# Reading a minibinder interface on a Thermotogae metal transport protein

The binder covers a largely helical face of a heavy metal transport/detoxification protein from Thermotogae, where arginines lie beside a glutamine, a methionine and several glutamates. It reaches this surface with its third and fourth helices and its tail. All structures and binding effects here come from computation, not measurement.

Target sequence: MKIWIDGMSCEHCRKRVERQLEMLEEVRKVSVDLDSGIAFLSGAGLTPDRIVEAIKNAGYEVKEIEED

Starting design, 77 residues: SNPRLERILRVFERHFRSGERLAAFRAVVAEVAARMEAAGESEPSADNERALYRATGRLLSGDYSGQEINNIWDEVD

A model of the two together, with the target as the first chain:
């Protein structure tokens, strides 16, 4: 699953997004690339709604989600 | 004995309202410490850090929002 995130411009921003996503029990791996603004997730039972909520709770907005 | 793990415990321990949940968190930290010693690591690996993040989310979710837990982690860092 790939998530394009708007407003994430610094390492602190990246870290907050990473932590918020890793707290989700359905998530196994998180990789957040600051240069592209993309988060890469793997896991079981990932839902777009929970991911959008988690990103919003980190203080950012989801632009797009691409499910694989 | 690891300074980062000691700081994590010091910052988070006051946020637990249940001795049972605090004991569970300390067990996760101890497991991470043991893995680090066995591997000869001086800093937690990405996998070990993820285990700590997940433990705080699981054990504090009844008392704190995800945003509030994230703010406590900012205090560690």
């Amino acid at each position: 699953m790939k998530i394009w995130i708007d407003g994430m411009s610094c390492e602190h921003c990246r870290k907050r997004v990473e932590r918020q996503l890793e707290m989700l029990e359905e998530v196994r791996k998180v990789s957040v690339d600051l240069d592209s603004g993309i988060a890469f997730l793997s896991g079981a039972g990932l839902t777009p709604d929970r991911i959008v909520e988690a990103i919003k709770n980190a203080g950012y907005e989801v632009k797009e989600i691409e499910e694989d | 004995s690891n300074p980062r793990l000691e700081r994590i415990l010091r910052v988070f321990e006051r946020h637990f309202r249940s001795g049972e949940r605090l004991a569970a968190f300390r067990a996760v930290v101890a497991e991470v410490a043991a893995r680090m010693e066995a591997a000869g690591e001086s800093e937690p690996s990405a996998d070990n850090e993820r285990a700590l993040y997940r433990a705080t989310g699981r054990l504090l979710s009844g008392d704190y929002s995800g945003q509030e837990i994230n703010n406590i982690w900012d205090e560690v860092d």

Each design modifies the running best, initially this starting binder.

## Helix 4 and the tail

How does W73Y compare with the running best? The binder's Trp73 packs against the target's Arg19. The design is predicted to bind less well. No reliable pose emerges, but tyrosine's smaller ring may cover the arginine less effectively.

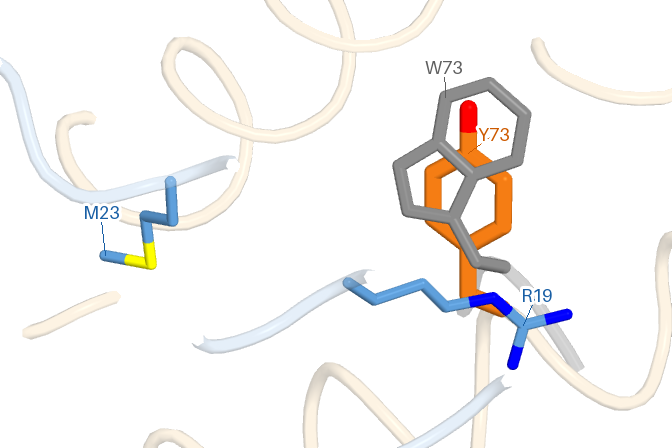
W73Y near target Arg19 and Met23, with the old side chain gray, the new one orange and target residues blue. The close-ups each come from a single predicted structure, whose polar contacts are dashed; the text counts only contacts that most of the models share.

Is it true that I69A/N70D/D77Y leaves binding unaffected? Binder Ile69 packs on target Met23, Asn70 hydrogen-bonds to target Arg16, Arg19 and Gln20, and Asp77 forms a salt bridge with that Arg19. No, predicted binding drops sharply, and the pose is uncertain. Lost packing, altered hydrogen bonding and a missing charge could each contribute.

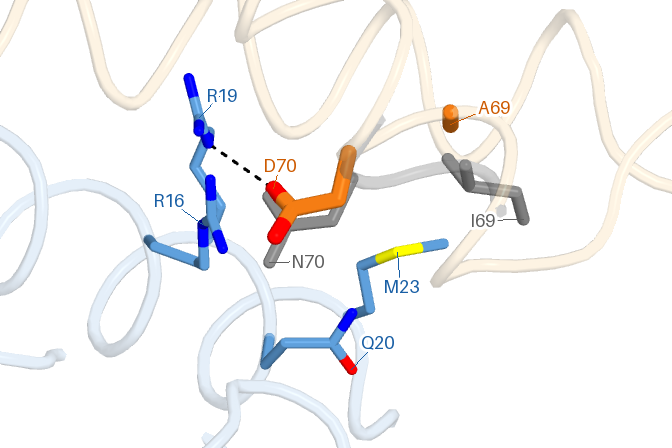
N70D and I69A beside target Arg16, Arg19, Gln20 and Met23.

Can I order I69D/N70M/D74N without losing binding? Besides Ile69 and Asn70, this replaces binder Asp74, which packs on target His12 and pairs with target Arg16 and Arg19. No, binding is expected to fall a long way. The model cannot place the binder confidently, perhaps because the substitutions put charge beside a methionine while removing polar partners for the arginines.

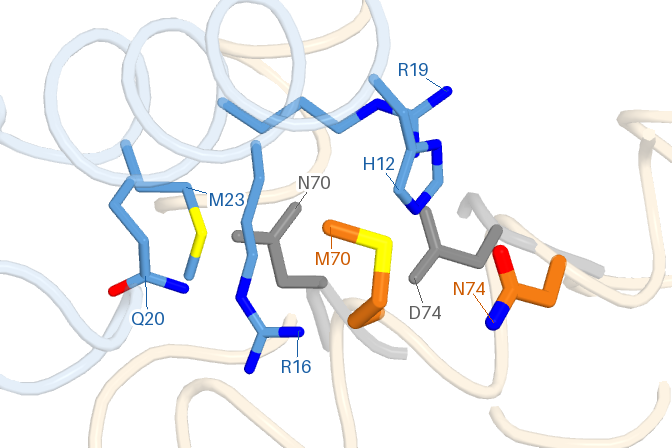
N70M and D74N with target His12, Arg16, Arg19, Gln20 and Met23.

Is G66L worth pursuing? Binder Gly66 only grazes target Gln20. Yes, predicted binding is much better, and this becomes the running best. Leu66 and Asn70 now pack on target Met23, and binder Gln67 bonds to target Asn57's backbone, although binder Arg50 loses its bond to target Arg28's backbone. Leucine plausibly adds nonpolar contact and steadies the helix.

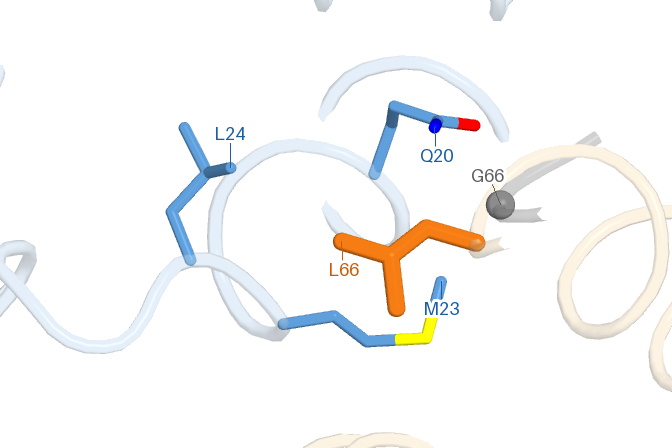
G66L beside target Gln20, Met23 and Leu24.

Should I worry about L66F/N70M/N71D? Binder Leu66 rests on target Met23, Asn70 holds its hydrogen-bond network, and Asn71 bonds to target Arg16. Yes, binding is predicted to worsen greatly. With no dependable pose, the cause is unclear, though methionine cannot reproduce asparagine's side-chain bonds.

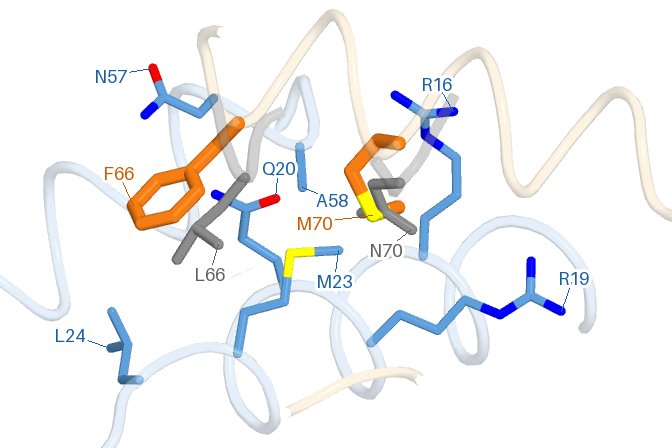
N70M and L66F with nearby target residues, including Arg16, Arg19, Gln20 and Met23.

How does N70Q alone fare? Binder Asn70 bonds to target Arg19, Gln20 and the backbone of Arg16. The design is predicted to fall far short of the running best, and its pose is unresolved. Glutamine keeps the amide but adds a carbon, suggesting that reach matters here as well as chemistry.

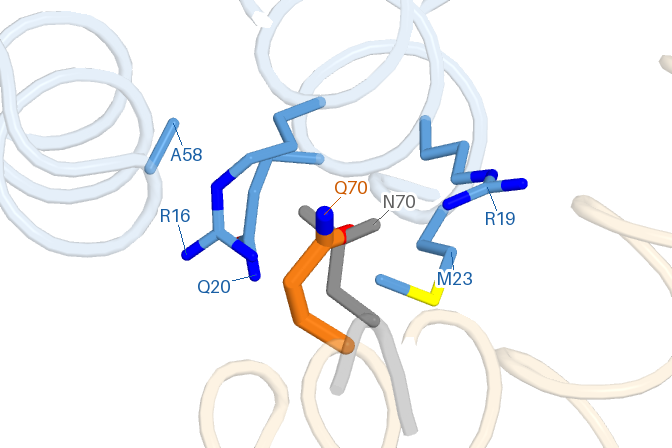
N70Q near target Arg16, Arg19, Gln20, Met23 and Ala58.

## Helix 3, the tail and helix 2

Does G57K leave binding unchanged? Binder Gly57 makes only glancing contact with target Met23. No, predicted binding drops. Lys57 packs on the methionine, so the contacts do not explain the loss.

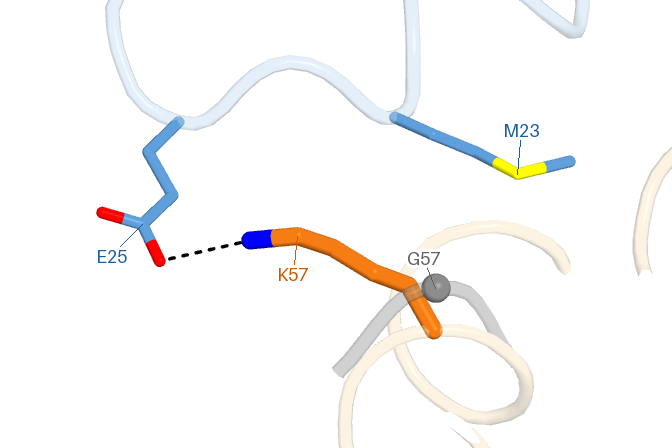
G57K beside target Met23 and Glu25.

Can I order E49R/G57K/D77E and keep binding? Binder Glu49 has no lasting target contact, Gly57 skims target Met23, and Asp77 pairs with target Arg19. Yes, binding is expected to improve, and all three are carried forward.

Arg49 brushes target Glu18. Lys57 packs on target Met23 and bonds to its backbone, despite lying near the target's positively charged Arg50. Glu77 keeps the salt bridge and adds a backbone hydrogen bond with target Lys15. Helix 3 gains further contacts, while binder Leu66 and Ile69 stop packing on the methionine. The binder may be settling differently, but no single substitution can take the credit.

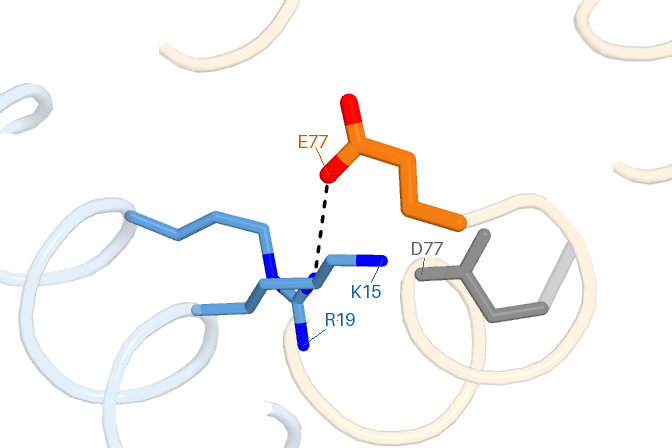
D77E with target Lys15 and Arg19.

Is A24E worth pursuing? Binder Ala24, in helix 2, makes no consistent contact with the target. No, predicted binding is much worse. Glu24 makes none either, yet binder Leu66 and Asn70 lose contacts with target Gln20. Any effect is presumably indirect and may depend on the surrounding sequence.

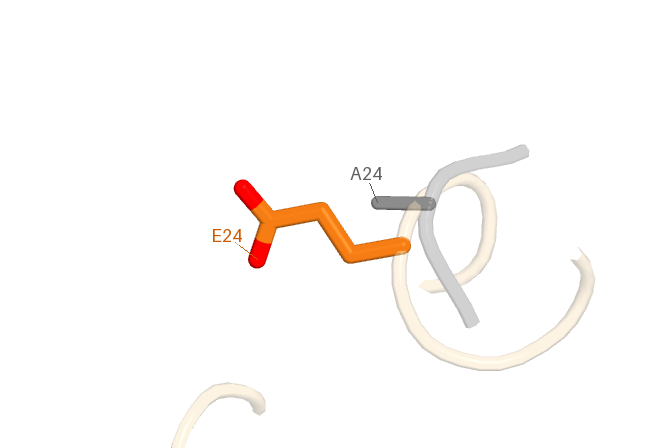
A24E, with no target residue close enough to be drawn.

## Around the target's Gln20 and Met23

Is L66A/Q67F/I69V cause for concern? Binder Leu66 now makes a backbone hydrogen bond with target Gln20, Gln67 packs on target Asn57, and Ile69 lightly touches target Met23. Yes, binding is predicted to weaken severely, with no trustworthy pose. Shrinking two aliphatic side chains while adding a ring may spoil the fit of helix 4.

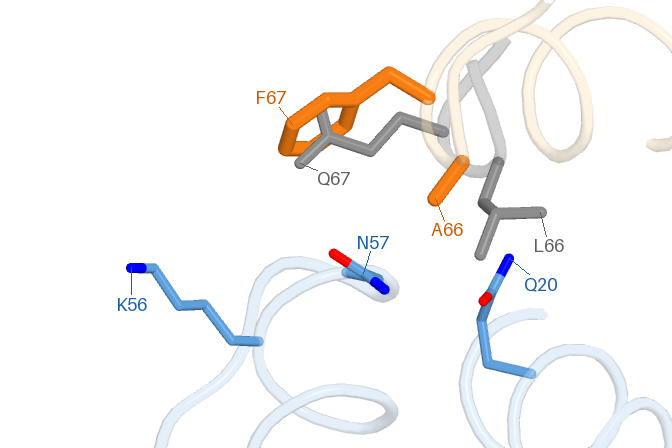
L66A and Q67F near target Gln20, Lys56 and Asn57.

How does I69N measure up? Binder Ile69 has just that light contact with target Met23. The design is predicted to perform far below the running best and has no settled pose. So small a contact hardly explains this; isoleucine may instead support the binder's own fold.

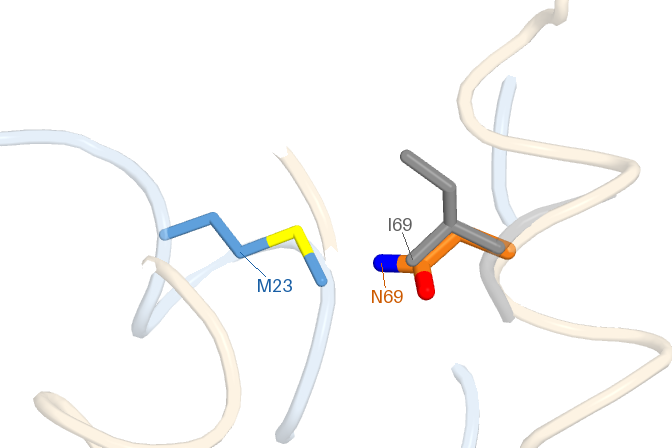
I69N beside target Met23.

Would R54P/T56V/K57E leave binding as it is? Binder Arg54 bonds to the backbones of target Glu22, Leu24 and Val27, while Thr56 grazes target Met23 and Lys57 grips it. No, predicted binding falls steeply, and the placement is unreliable. Proline can distort a helix, and neither it nor glutamate can replace those hydrogen-bond donors, though their separate effects are unknown.

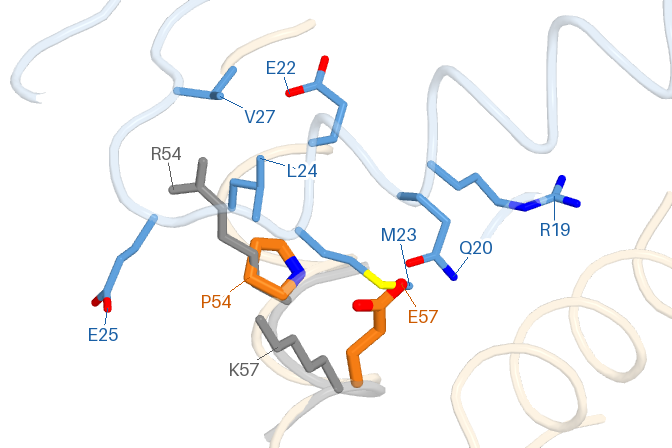
R54P and K57E, laid onto the earlier design's pose, near target Glu22, Met23, Leu24 and Val27.

Can I order L66Y without giving up binding? Binder Leu66 bonds through its backbone to target Gln20. No, a large drop is predicted. Tyr66 packs on target Gln20, Met23 and Asn57, but binder Gln67 loses its packing, and Asn70 loses contacts with target Arg16 and Gln20. The bulky ring seems to gain contact at its neighbors' expense.

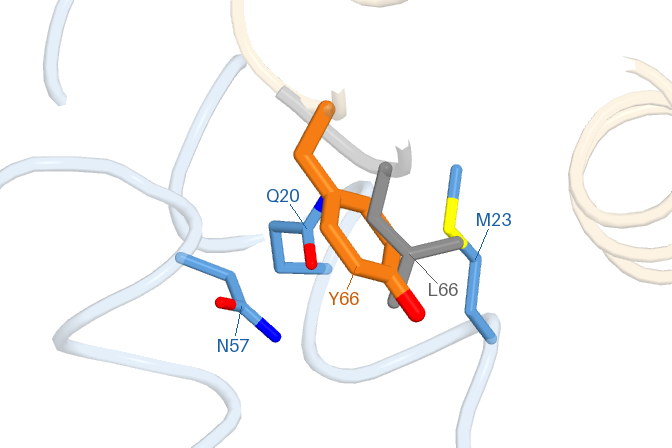
L66Y with target Gln20, Met23 and Asn57.

## Helix 2 and the polar contacts

Is G19P/A24E/Q67S worth pursuing? Binder Gly19 and Ala24 lack steady target contacts, and Gln67 lies against target Asn57. Yes, it is predicted to bind better and becomes the running best. Pro19 and Glu24 stay clear of the target, while Ser67 just brushes target Arg16, Gln20 and Asn57. These contacts offer no clear explanation. A24E is unfavorable alone, so its companions apparently offset or change its effect.

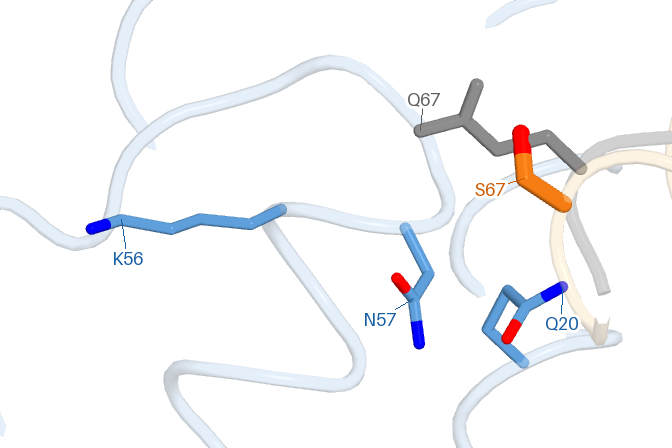
Q67S near target Gln20, Lys56 and Asn57.

Should R50Q/R54F/N70Q worry me? Binder Arg50 pairs with target Glu22 and bonds to target Arg28's backbone; Arg54 and Asn70 make the hydrogen bonds already described. Yes, predicted binding is far worse. Gln50 bonds to the target backbone at Glu22 and Val27, Phe54 packs on target Met23, Leu24 and Glu25, and Gln70 bonds to target Arg19 and Gln20 but no longer Arg16. The new contacts apparently cannot replace the original polar network.

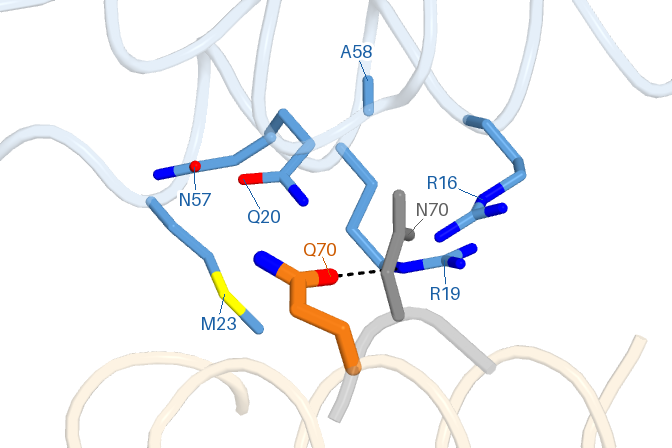
N70Q with surrounding target residues, including Arg16, Arg19, Gln20 and Met23.

How does Y53D/D74N/E77S compare? Binder Tyr53 packs on target Arg19, Glu22 and Met23, while Asp74 and Glu77 form salt bridges to the target's arginines. The design is expected to trail the running best by a wide margin. No convincing pose appears, plausibly because a ring and two acidic partners of target Arg19 disappear together.

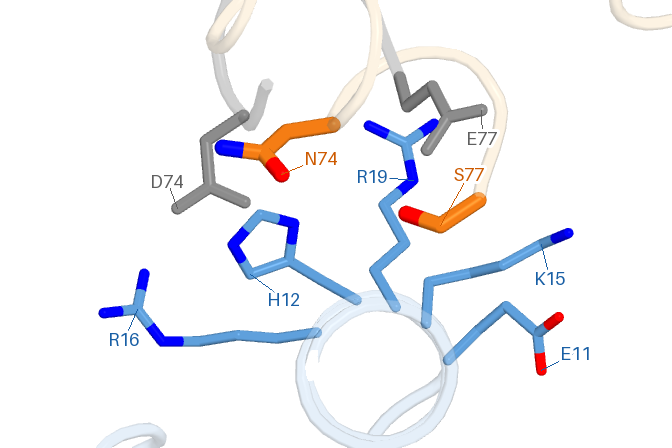
D74N and E77S near target His12, Lys15, Arg16 and Arg19.

## What this surface asks of a binder

The best design overall carries G19P/A24E/E49R/G57K/G66L/Q67S/D77E. It is predicted to bind far better than the start, with a confidently modelled interface.

Final sequence: SNPRLERILRVFERHFRSPERLAEFRAVVAEVAARMEAAGESEPSADNRRALYRATKRLLSGDYSLSEINNIWDEVE

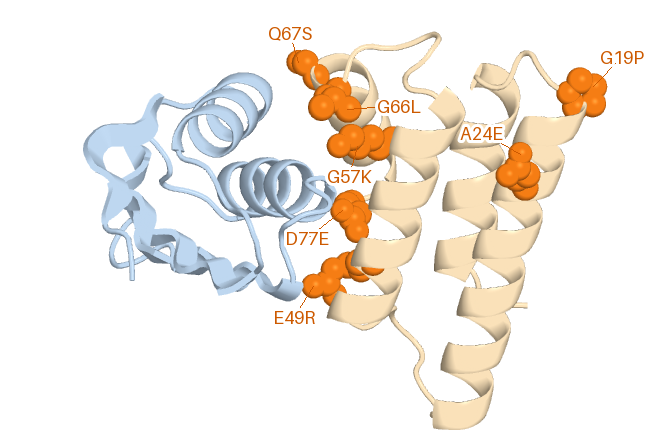
The final complex, with the target pale blue, the binder pale orange and side chains that differ from the start as orange spheres.

The predictions favor meeting the target's Arg16 and Arg19 with acids and amides: binder Asp74, Glu77, Asn71 and especially the short Asn70. Binder Trp73 and Tyr53 lay their rings against target Arg19. On helix 3, the predictions favor basic side chains, with Arg49 and Arg50 pairing with target Glu18 and Glu22, and Arg54 and Lys57 bonding to the target's backbone. Several of these preferences rest only on combined substitutions, and Lys57 is unfavorable when introduced alone.

Near target Gln20 and Met23, the predictions favor aliphatic side chains, leucine at binder position 66 and isoleucine at 69. They argue against a bulky ring at 66, a polar residue at 69, a longer side chain at 70, a smaller ring at 73, and removing the charged partners on either helix.